Designing a nanobody against a Rieske domain-containing protein

The target was a Rieske domain-containing protein from Cytophagales.

Target sequence: MKTFTLGQSREQVMALIPDRGIKLVQLGTVKICVSRLGNEFFAFETLCPHQKTPLHQGQVTGLAEVICPLHHFRFDLHTGQVRSGNCAELKVYKNLLCEEGLQIFI

Starting nanobody, numbered sequentially along the chain: EVQLVESGGGLVQPGGSLTLSCAASGFTFSFDLMAWYRQAPGKKRELVAGIFSDGTIDYMDSVKGRFTISRDNAKNSVYLQMNSLRAEDTAVYYCAALRSGPDAKTYWGQGTLVTVSS

Folding the sequences together gives this model.
Amino acid sequence: MKTFTLGQSREQVMALIPDRGIKLVQLGTVKICVSRLGNEFFAFETLCPHQKTPLHQGQVTGLAEVICPLHHFRFDLHTGQVRSGNCAELKVYKNLLCEEGLQIFI
Amino acid sequence: EVQLVESGGGLVQPGGSLTLSCAASGFTFSFDLMAWYRQAPGKKRELVAGIFSDGTIDYMDSVKGRFTISRDNAKNSVYLQMNSLRAEDTAVYYCAALRSGPDAKTYWGQGTLVTVSS
């Protein structure tokens, strides 16, 4: 695994990732999506497993799901499991919101 | 007060082995991550190995296959078995316990020195 820290503090990361927002984030040589629902953060691959649509253009629901903007497939942000649609699971990454920022484990 | 006390560091030749131990005390809650970090002189502290609260274990790439992290909940202890040691593994090793969230807190041990030298 490789470990990255997004931001420089807990407060900065909360401001960088708006509630229900999705941001593209560059971590070294890898790009990922980071989203937030309240005080909980999610990290996942950038392209929808179905047809590789950029997921940062999608939506996050109050049920901790990301909706692909093309065919509205839904993926569980905790597990990557498909909740609506017929495709491979979404690759999700562990994360911990710490004093020094959001730690992401790839 | 949470206390983490490392032991088991020392001087070892390349190719050798060491077992680091971390005794944890003074807490009444679970942690999201129990981990070993290391810091070499002039370098940033880096995560070496971790056990997440869901039981998932992961390692930094350069130590995979050589190091094994384990936990004994009955003894409130975390271990790092280090095999096939290399000079690049020379560092102070720290046990850490991380609580995530809005009141996030990281608890650090004092560190134990591992020196890999012929």

Every structure and outcome here was predicted by computer, with nothing measured in a lab.

In the first trial of our computational screen, Tyr59 to Gly in the binder's CDR2 was predicted to weaken binding sharply. Tyr59 had made a backbone-to-backbone hydrogen bond with target Met1, and the mutant could not be placed reliably on the target. Glycine can make that same bond, so the cause may have been a looser loop. The starting design remained the reference, our best so far.

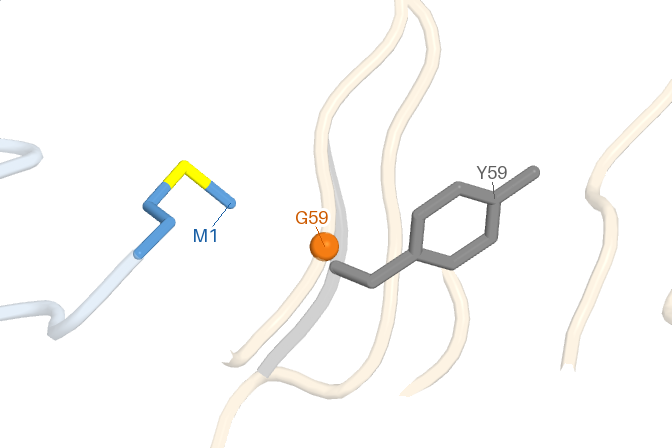
Tyr59 to Gly is shown near target Met1, with the old side chain in gray, the new in orange and the target in blue. In every panel, a dashed line is a polar contact in that particular model; the text goes by what most predictions agree on, which may be fewer bonds.

Ala104 to Gly in CDR3, compared with the reference, was predicted to enhance affinity. The position gave up its contact with target Cys98 but kept its backbone hydrogen bond to Arg10. New hydrogen bonds ran from the binder's Gly101 backbone to Arg10 and from its Thr106 to target Glu100. Removing the methyl group perhaps let the loop settle better, and this design became the reference.

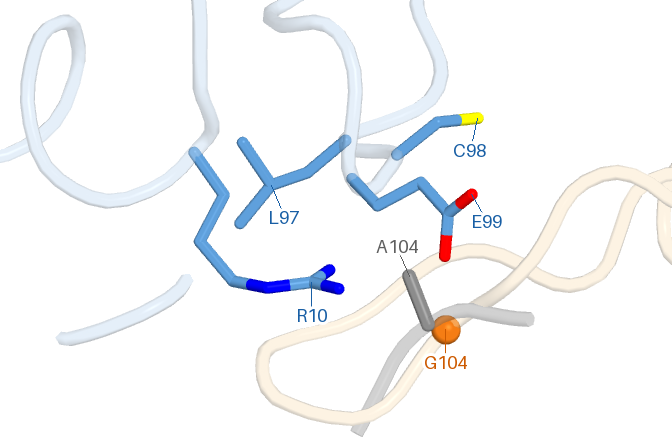
Ala104 to Gly is shown with target Arg10, Leu97, Cys98 and Glu99.

In this binder, Asp58 to Asn in CDR2 greatly reduced predicted binding. The aspartate had rested against target Met1, whereas the variant found no dependable binding position. That contact does not explain so large an effect from so small a mutation.

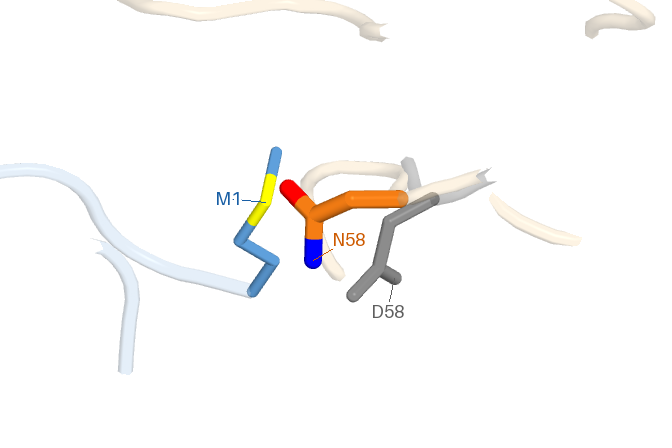
Asp58 to Asn is shown beside target Met1, with the variant laid onto the earlier pose.

When Ser100 to Thr was introduced into CDR3, modelled binding weakened. Either residue lay against target Leu96, but only serine hydrogen-bonded to the backbone of target Leu97. Threonine also has a hydroxyl, so its extra methyl group may have turned that hydroxyl away from its partner.

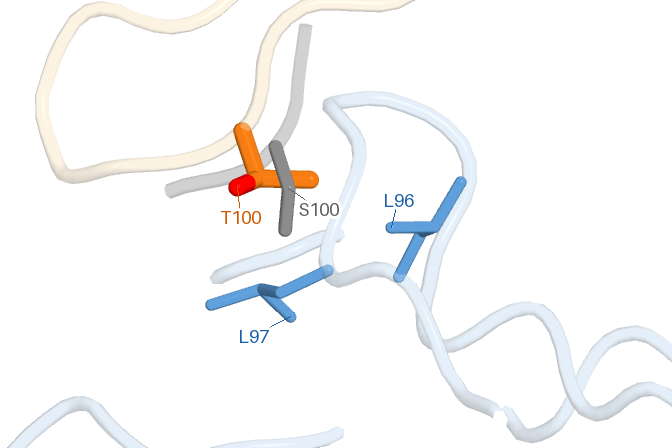
Ser100 to Thr is shown with target Leu96 and Leu97.

In the next trial, Asp58 to Tyr was predicted to strengthen binding. Where aspartate had reached only target Met1, the ring also covered Thr3 and Phe105, and binder Phe52 gained contact with target Leu96. The broader packing apparently outweighed the loss of the hydrogen bonds from binder Tyr59 and Thr106. Since asparagine and tyrosine are both neutral, lost charge alone could not explain their opposite results. Tyr58 was carried forward.

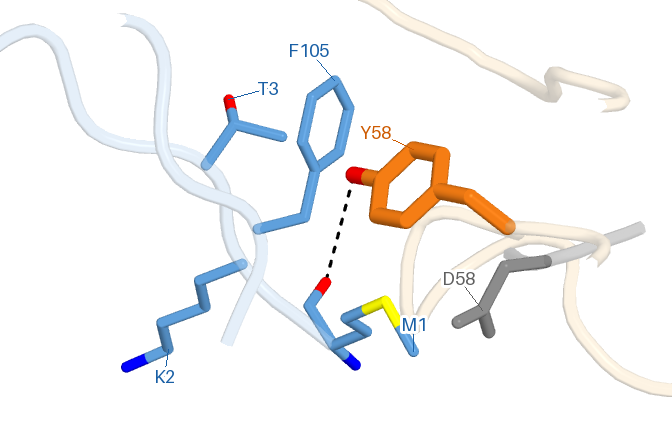
Asp58 to Tyr is shown with target Met1, Lys2, Thr3 and Phe105.

Against this new reference, Asp54 to Glu in CDR2 was expected to reduce affinity. Aspartate had formed a salt bridge with target Lys94, but glutamate held no lasting contact. The binder shifted, and its Thr56 also came away from Lys94. With the charge unchanged, this suggested that side-chain length mattered.

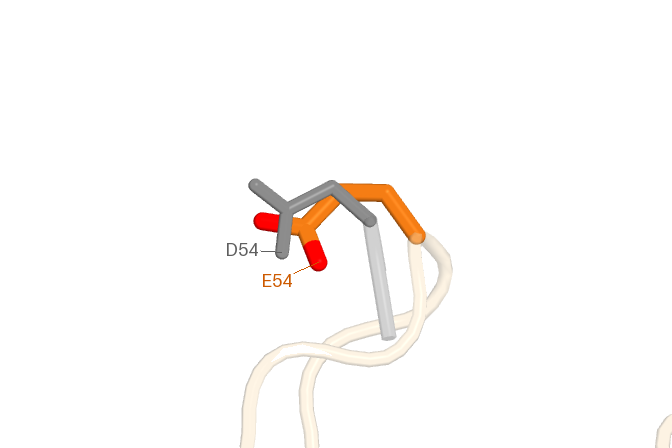
Asp54 to Glu is shown with the old binder laid onto the new pose and no target residue near enough to draw.

In the same binder, Gly104 to Tyr cut predicted binding severely. Glycine's backbone had bonded to target Arg10, and with tyrosine no convincing complex emerged. Given that glycine had also outperformed alanine, this turn probably needed either flexibility or very little bulk.

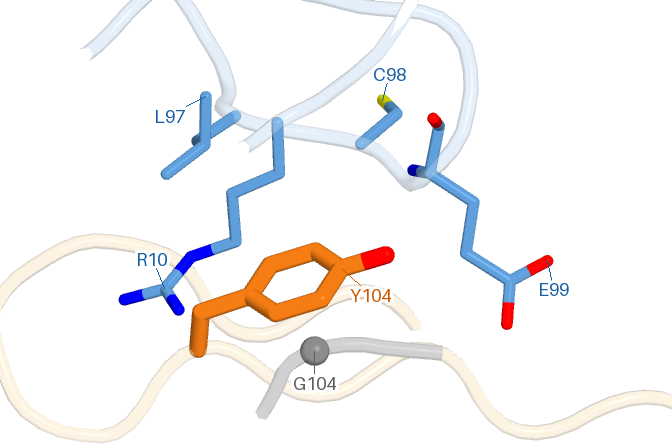
Gly104 to Tyr is shown with target Arg10, Leu97, Cys98 and Glu99.

With Pro102 to Gln introduced into CDR3, binding was predicted to weaken. The backbone hydrogen bond to target Arg10 survived, but the contact with target Asn39 disappeared. Proline's compact ring likely offered a fit, and a stiffness, that flexible glutamine lacked.

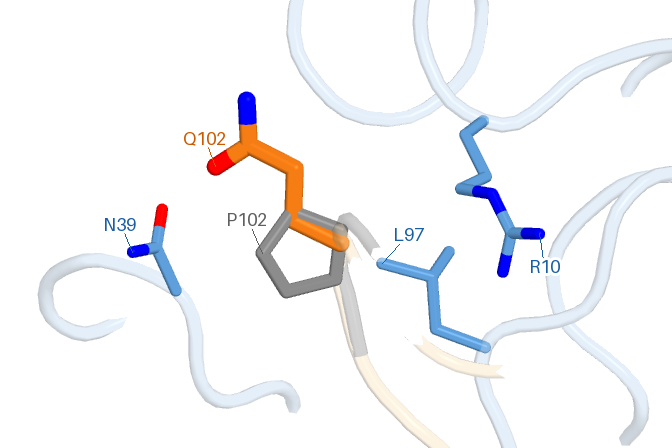
Pro102 to Gln is shown with target Arg10, Asn39 and Leu97.

In our screen, Asp54 to Tyr was predicted to weaken binding drastically. It removed the acid that paired with target Lys94, and the binder's placement became uncertain. Together with the glutamate result, this pointed to a need for both negative charge and short reach.

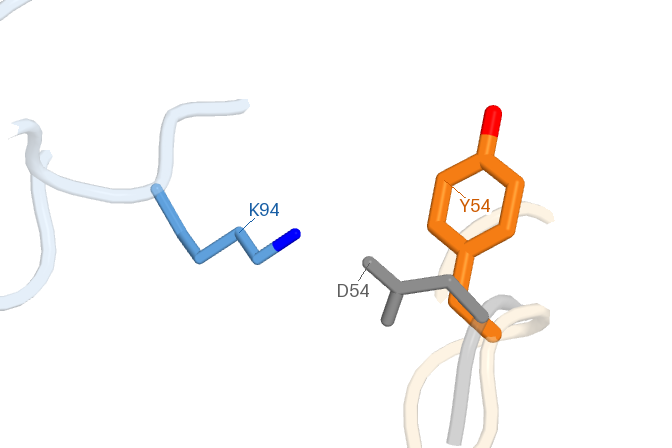
Asp54 to Tyr is shown with target Lys94.

Leu33 to Phe in CDR1 together with Thr56 to Val in CDR2, compared with the reference, was predicted to enhance affinity. Position 33 still met target Leu96 and Phe105, position 56 still met Lys94, and binder Leu98 gained contact with target Cys98. The ring may have filled the hydrophobic patch better, or valine may have suited the lysine's hydrocarbon stem. Neither mutation was tested alone, and both joined the reference.

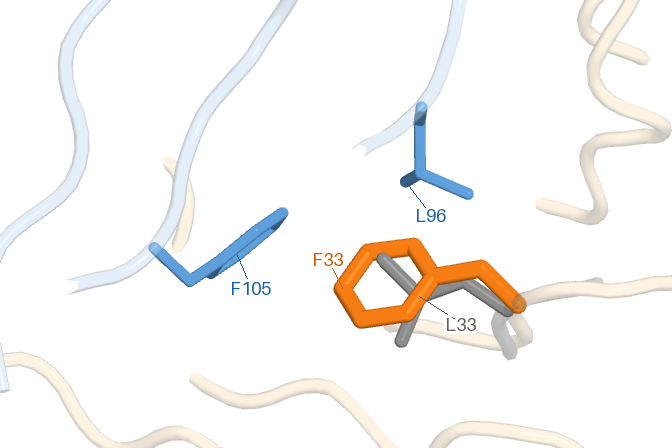
Leu33 to Phe is shown with target Leu96 and Phe105.

In this binder, Pro102 to Val combined with Lys105 to Arg, both in CDR3, reduced computed binding. Proline had touched target Asn39 and bonded through its backbone to Arg10, while valine merely grazed Arg10. Binder Leu98 also lost target Cys98. Neither lysine nor arginine at 105 engaged the target consistently, but this trial could not separate the mutations' effects.

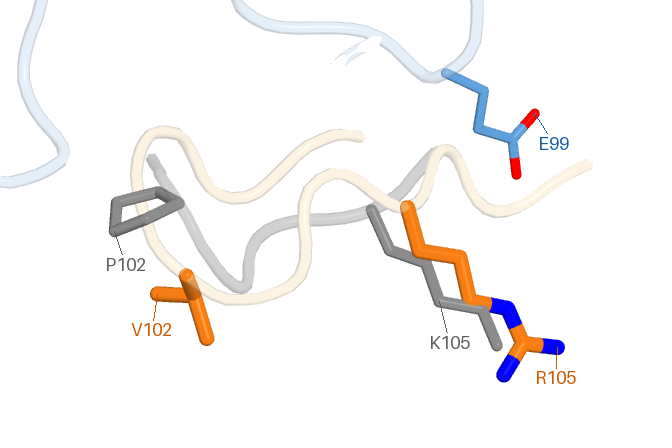
Pro102 to Val and Lys105 to Arg are shown with target Glu99, the old binder laid onto the new pose.

When Pro102 to Val was introduced alone, predicted binding again weakened. Valine only brushed target Arg10 and Asn39, without the backbone hydrogen bond. Replacing proline was therefore enough to do harm, consistent with its ring shaping the loop.

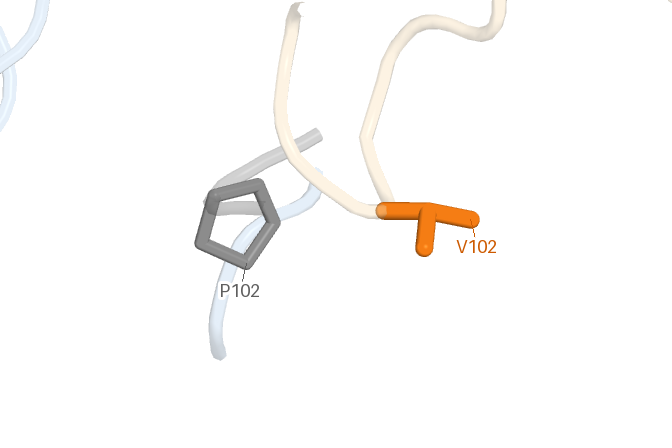
Pro102 to Val is shown with the old binder laid onto the new pose and no target residue within drawing distance.

In the following trial, Phe52 to Leu in CDR2 with Gly104 to Arg in CDR3 was predicted to weaken binding greatly. Phe52 had lain across target Lys94, Leu96 and Phe105, and Gly104 had bonded to Arg10. Now the binder sat differently, with Leu52 skimming target Leu63, and Arg104 against target Leu37 and near the like charge of Arg20. Lost aromatic packing, added bulk in the turn, or both could have been responsible.

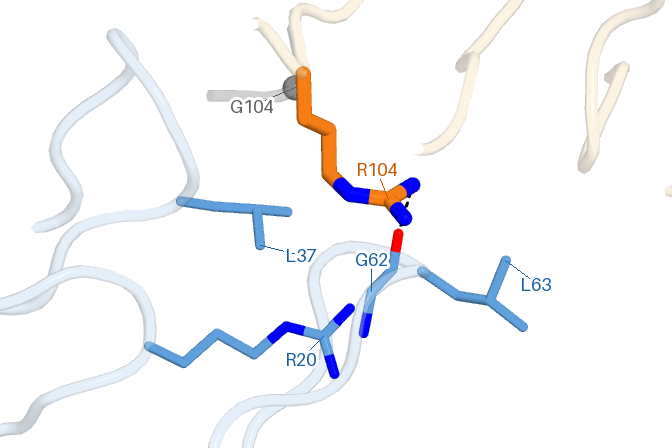
Gly104 to Arg is shown with target Arg20, Leu37, Gly62 and Leu63, the old binder laid onto the new pose.

Leu98 to Ile in CDR3, relative to the reference, was predicted to raise affinity. Leucine had touched target Leu96 and Cys98, while isoleucine kept only Leu96, so the contacts do not account for the gain. This variant became the reference.

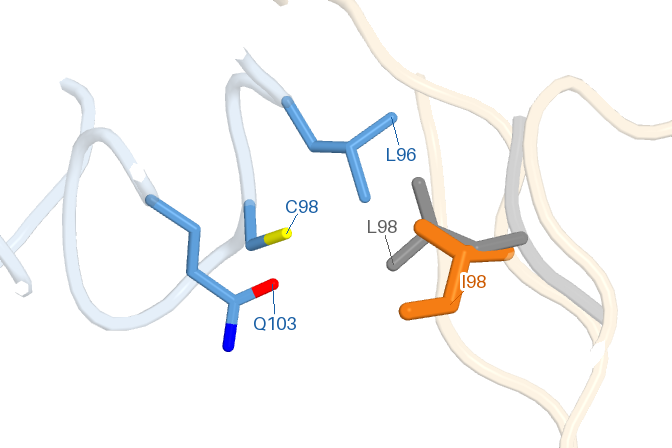
Binder Leu98 to Ile is shown with target Leu96, Cys98 and Gln103.

In this background, Ser100 to Val reduced modelled binding steeply. Valine stayed against target Leu96 but had no hydroxyl for the Leu97 backbone. Binder Gly101 also lost its bond to Leu97, and Pro102 left target Asn39. As with threonine, the result suggested that serine's hydrogen bond helped anchor the loop.

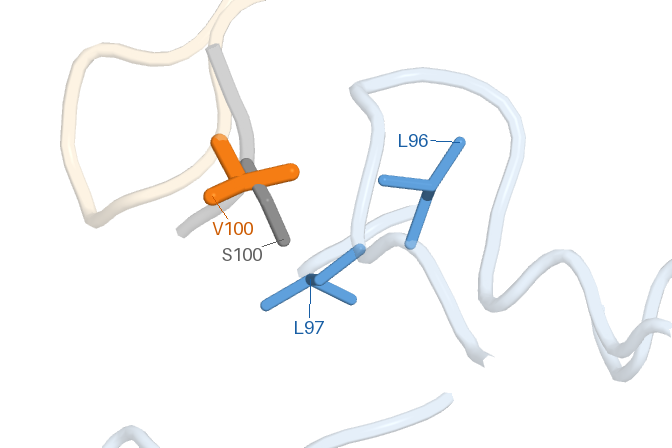
Ser100 to Val is shown with target Leu96 and Leu97.

When Thr28 to Ile was introduced into CDR1, binding was predicted to stay about the same. Neither residue made a persistent contact with the target, and the mutation was not kept.

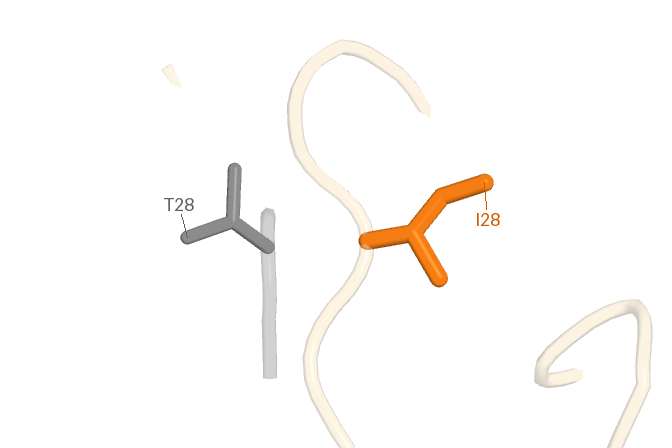
Thr28 to Ile is shown with no target residue close enough to draw.

In our screen, Gly101 to Phe in CDR3 was predicted to weaken binding severely. Glycine's backbone had hydrogen-bonded to target Arg10 and Leu97, whereas phenylalanine lay against Asn39 and Glu40 instead. Binder Asp103 picked up a backbone bond to Arg10, but Gly104 lost its own, and Pro102 lost Asn39. Making room for the ring seemingly rearranged the loop.

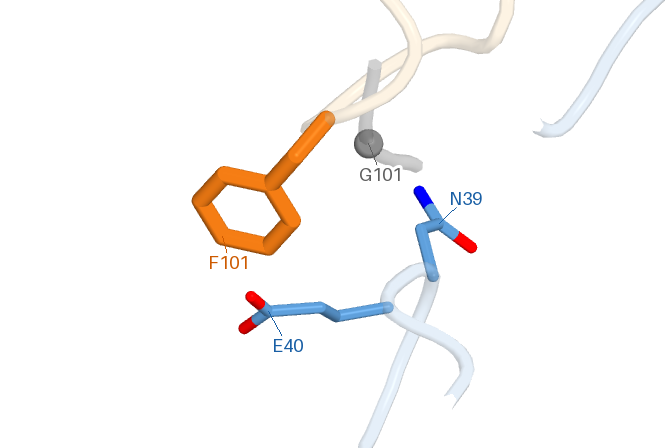
Gly101 to Phe is shown with target Asn39 and Glu40, the old binder laid onto the new pose.

The best design overall carried Leu33 to Phe, Thr56 to Val, Asp58 to Tyr, Leu98 to Ile and Ala104 to Gly. It was predicted to bind far better than the start, with a confidently modelled interface.

Final sequence: EVQLVESGGGLVQPGGSLTLSCAASGFTFSFDFMAWYRQAPGKKRELVAGIFSDGVIYYMDSVKGRFTISRDNAKNSVYLQMNSLRAEDTAVYYCAAIRSGPDGKTYWGQGTLVTVSS

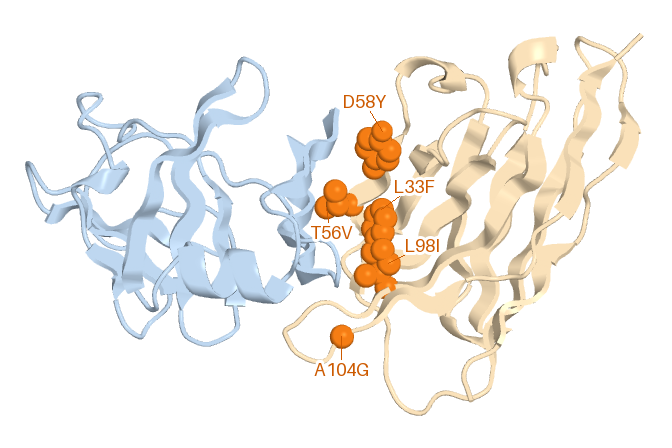
The whole final complex is shown with the target in pale blue, the binder in pale orange and side chains that differ from the start as orange spheres.

So what did this target want from a binder? The predictions favored hydrophobic cover over target Leu96 and Phe105, supplied by binder Phe33, Leu47, Phe52 and Ile98, with aromatic Tyr58 extending it to target Met1 and Thr3. At target Lys94 they favored a short acid, binder Asp54, with Phe52 and Val56 alongside. In CDR3 they favored a compact turn: serine at 100 for the target's Leu97 backbone, glycines at 101 and 104 offering their backbones to target Arg10, and proline at 102 against target Met14 and Asn39. They argued against bulk or branching in that turn, a longer or uncharged residue at binder position 54, asparagine at 58 and glycine at 59.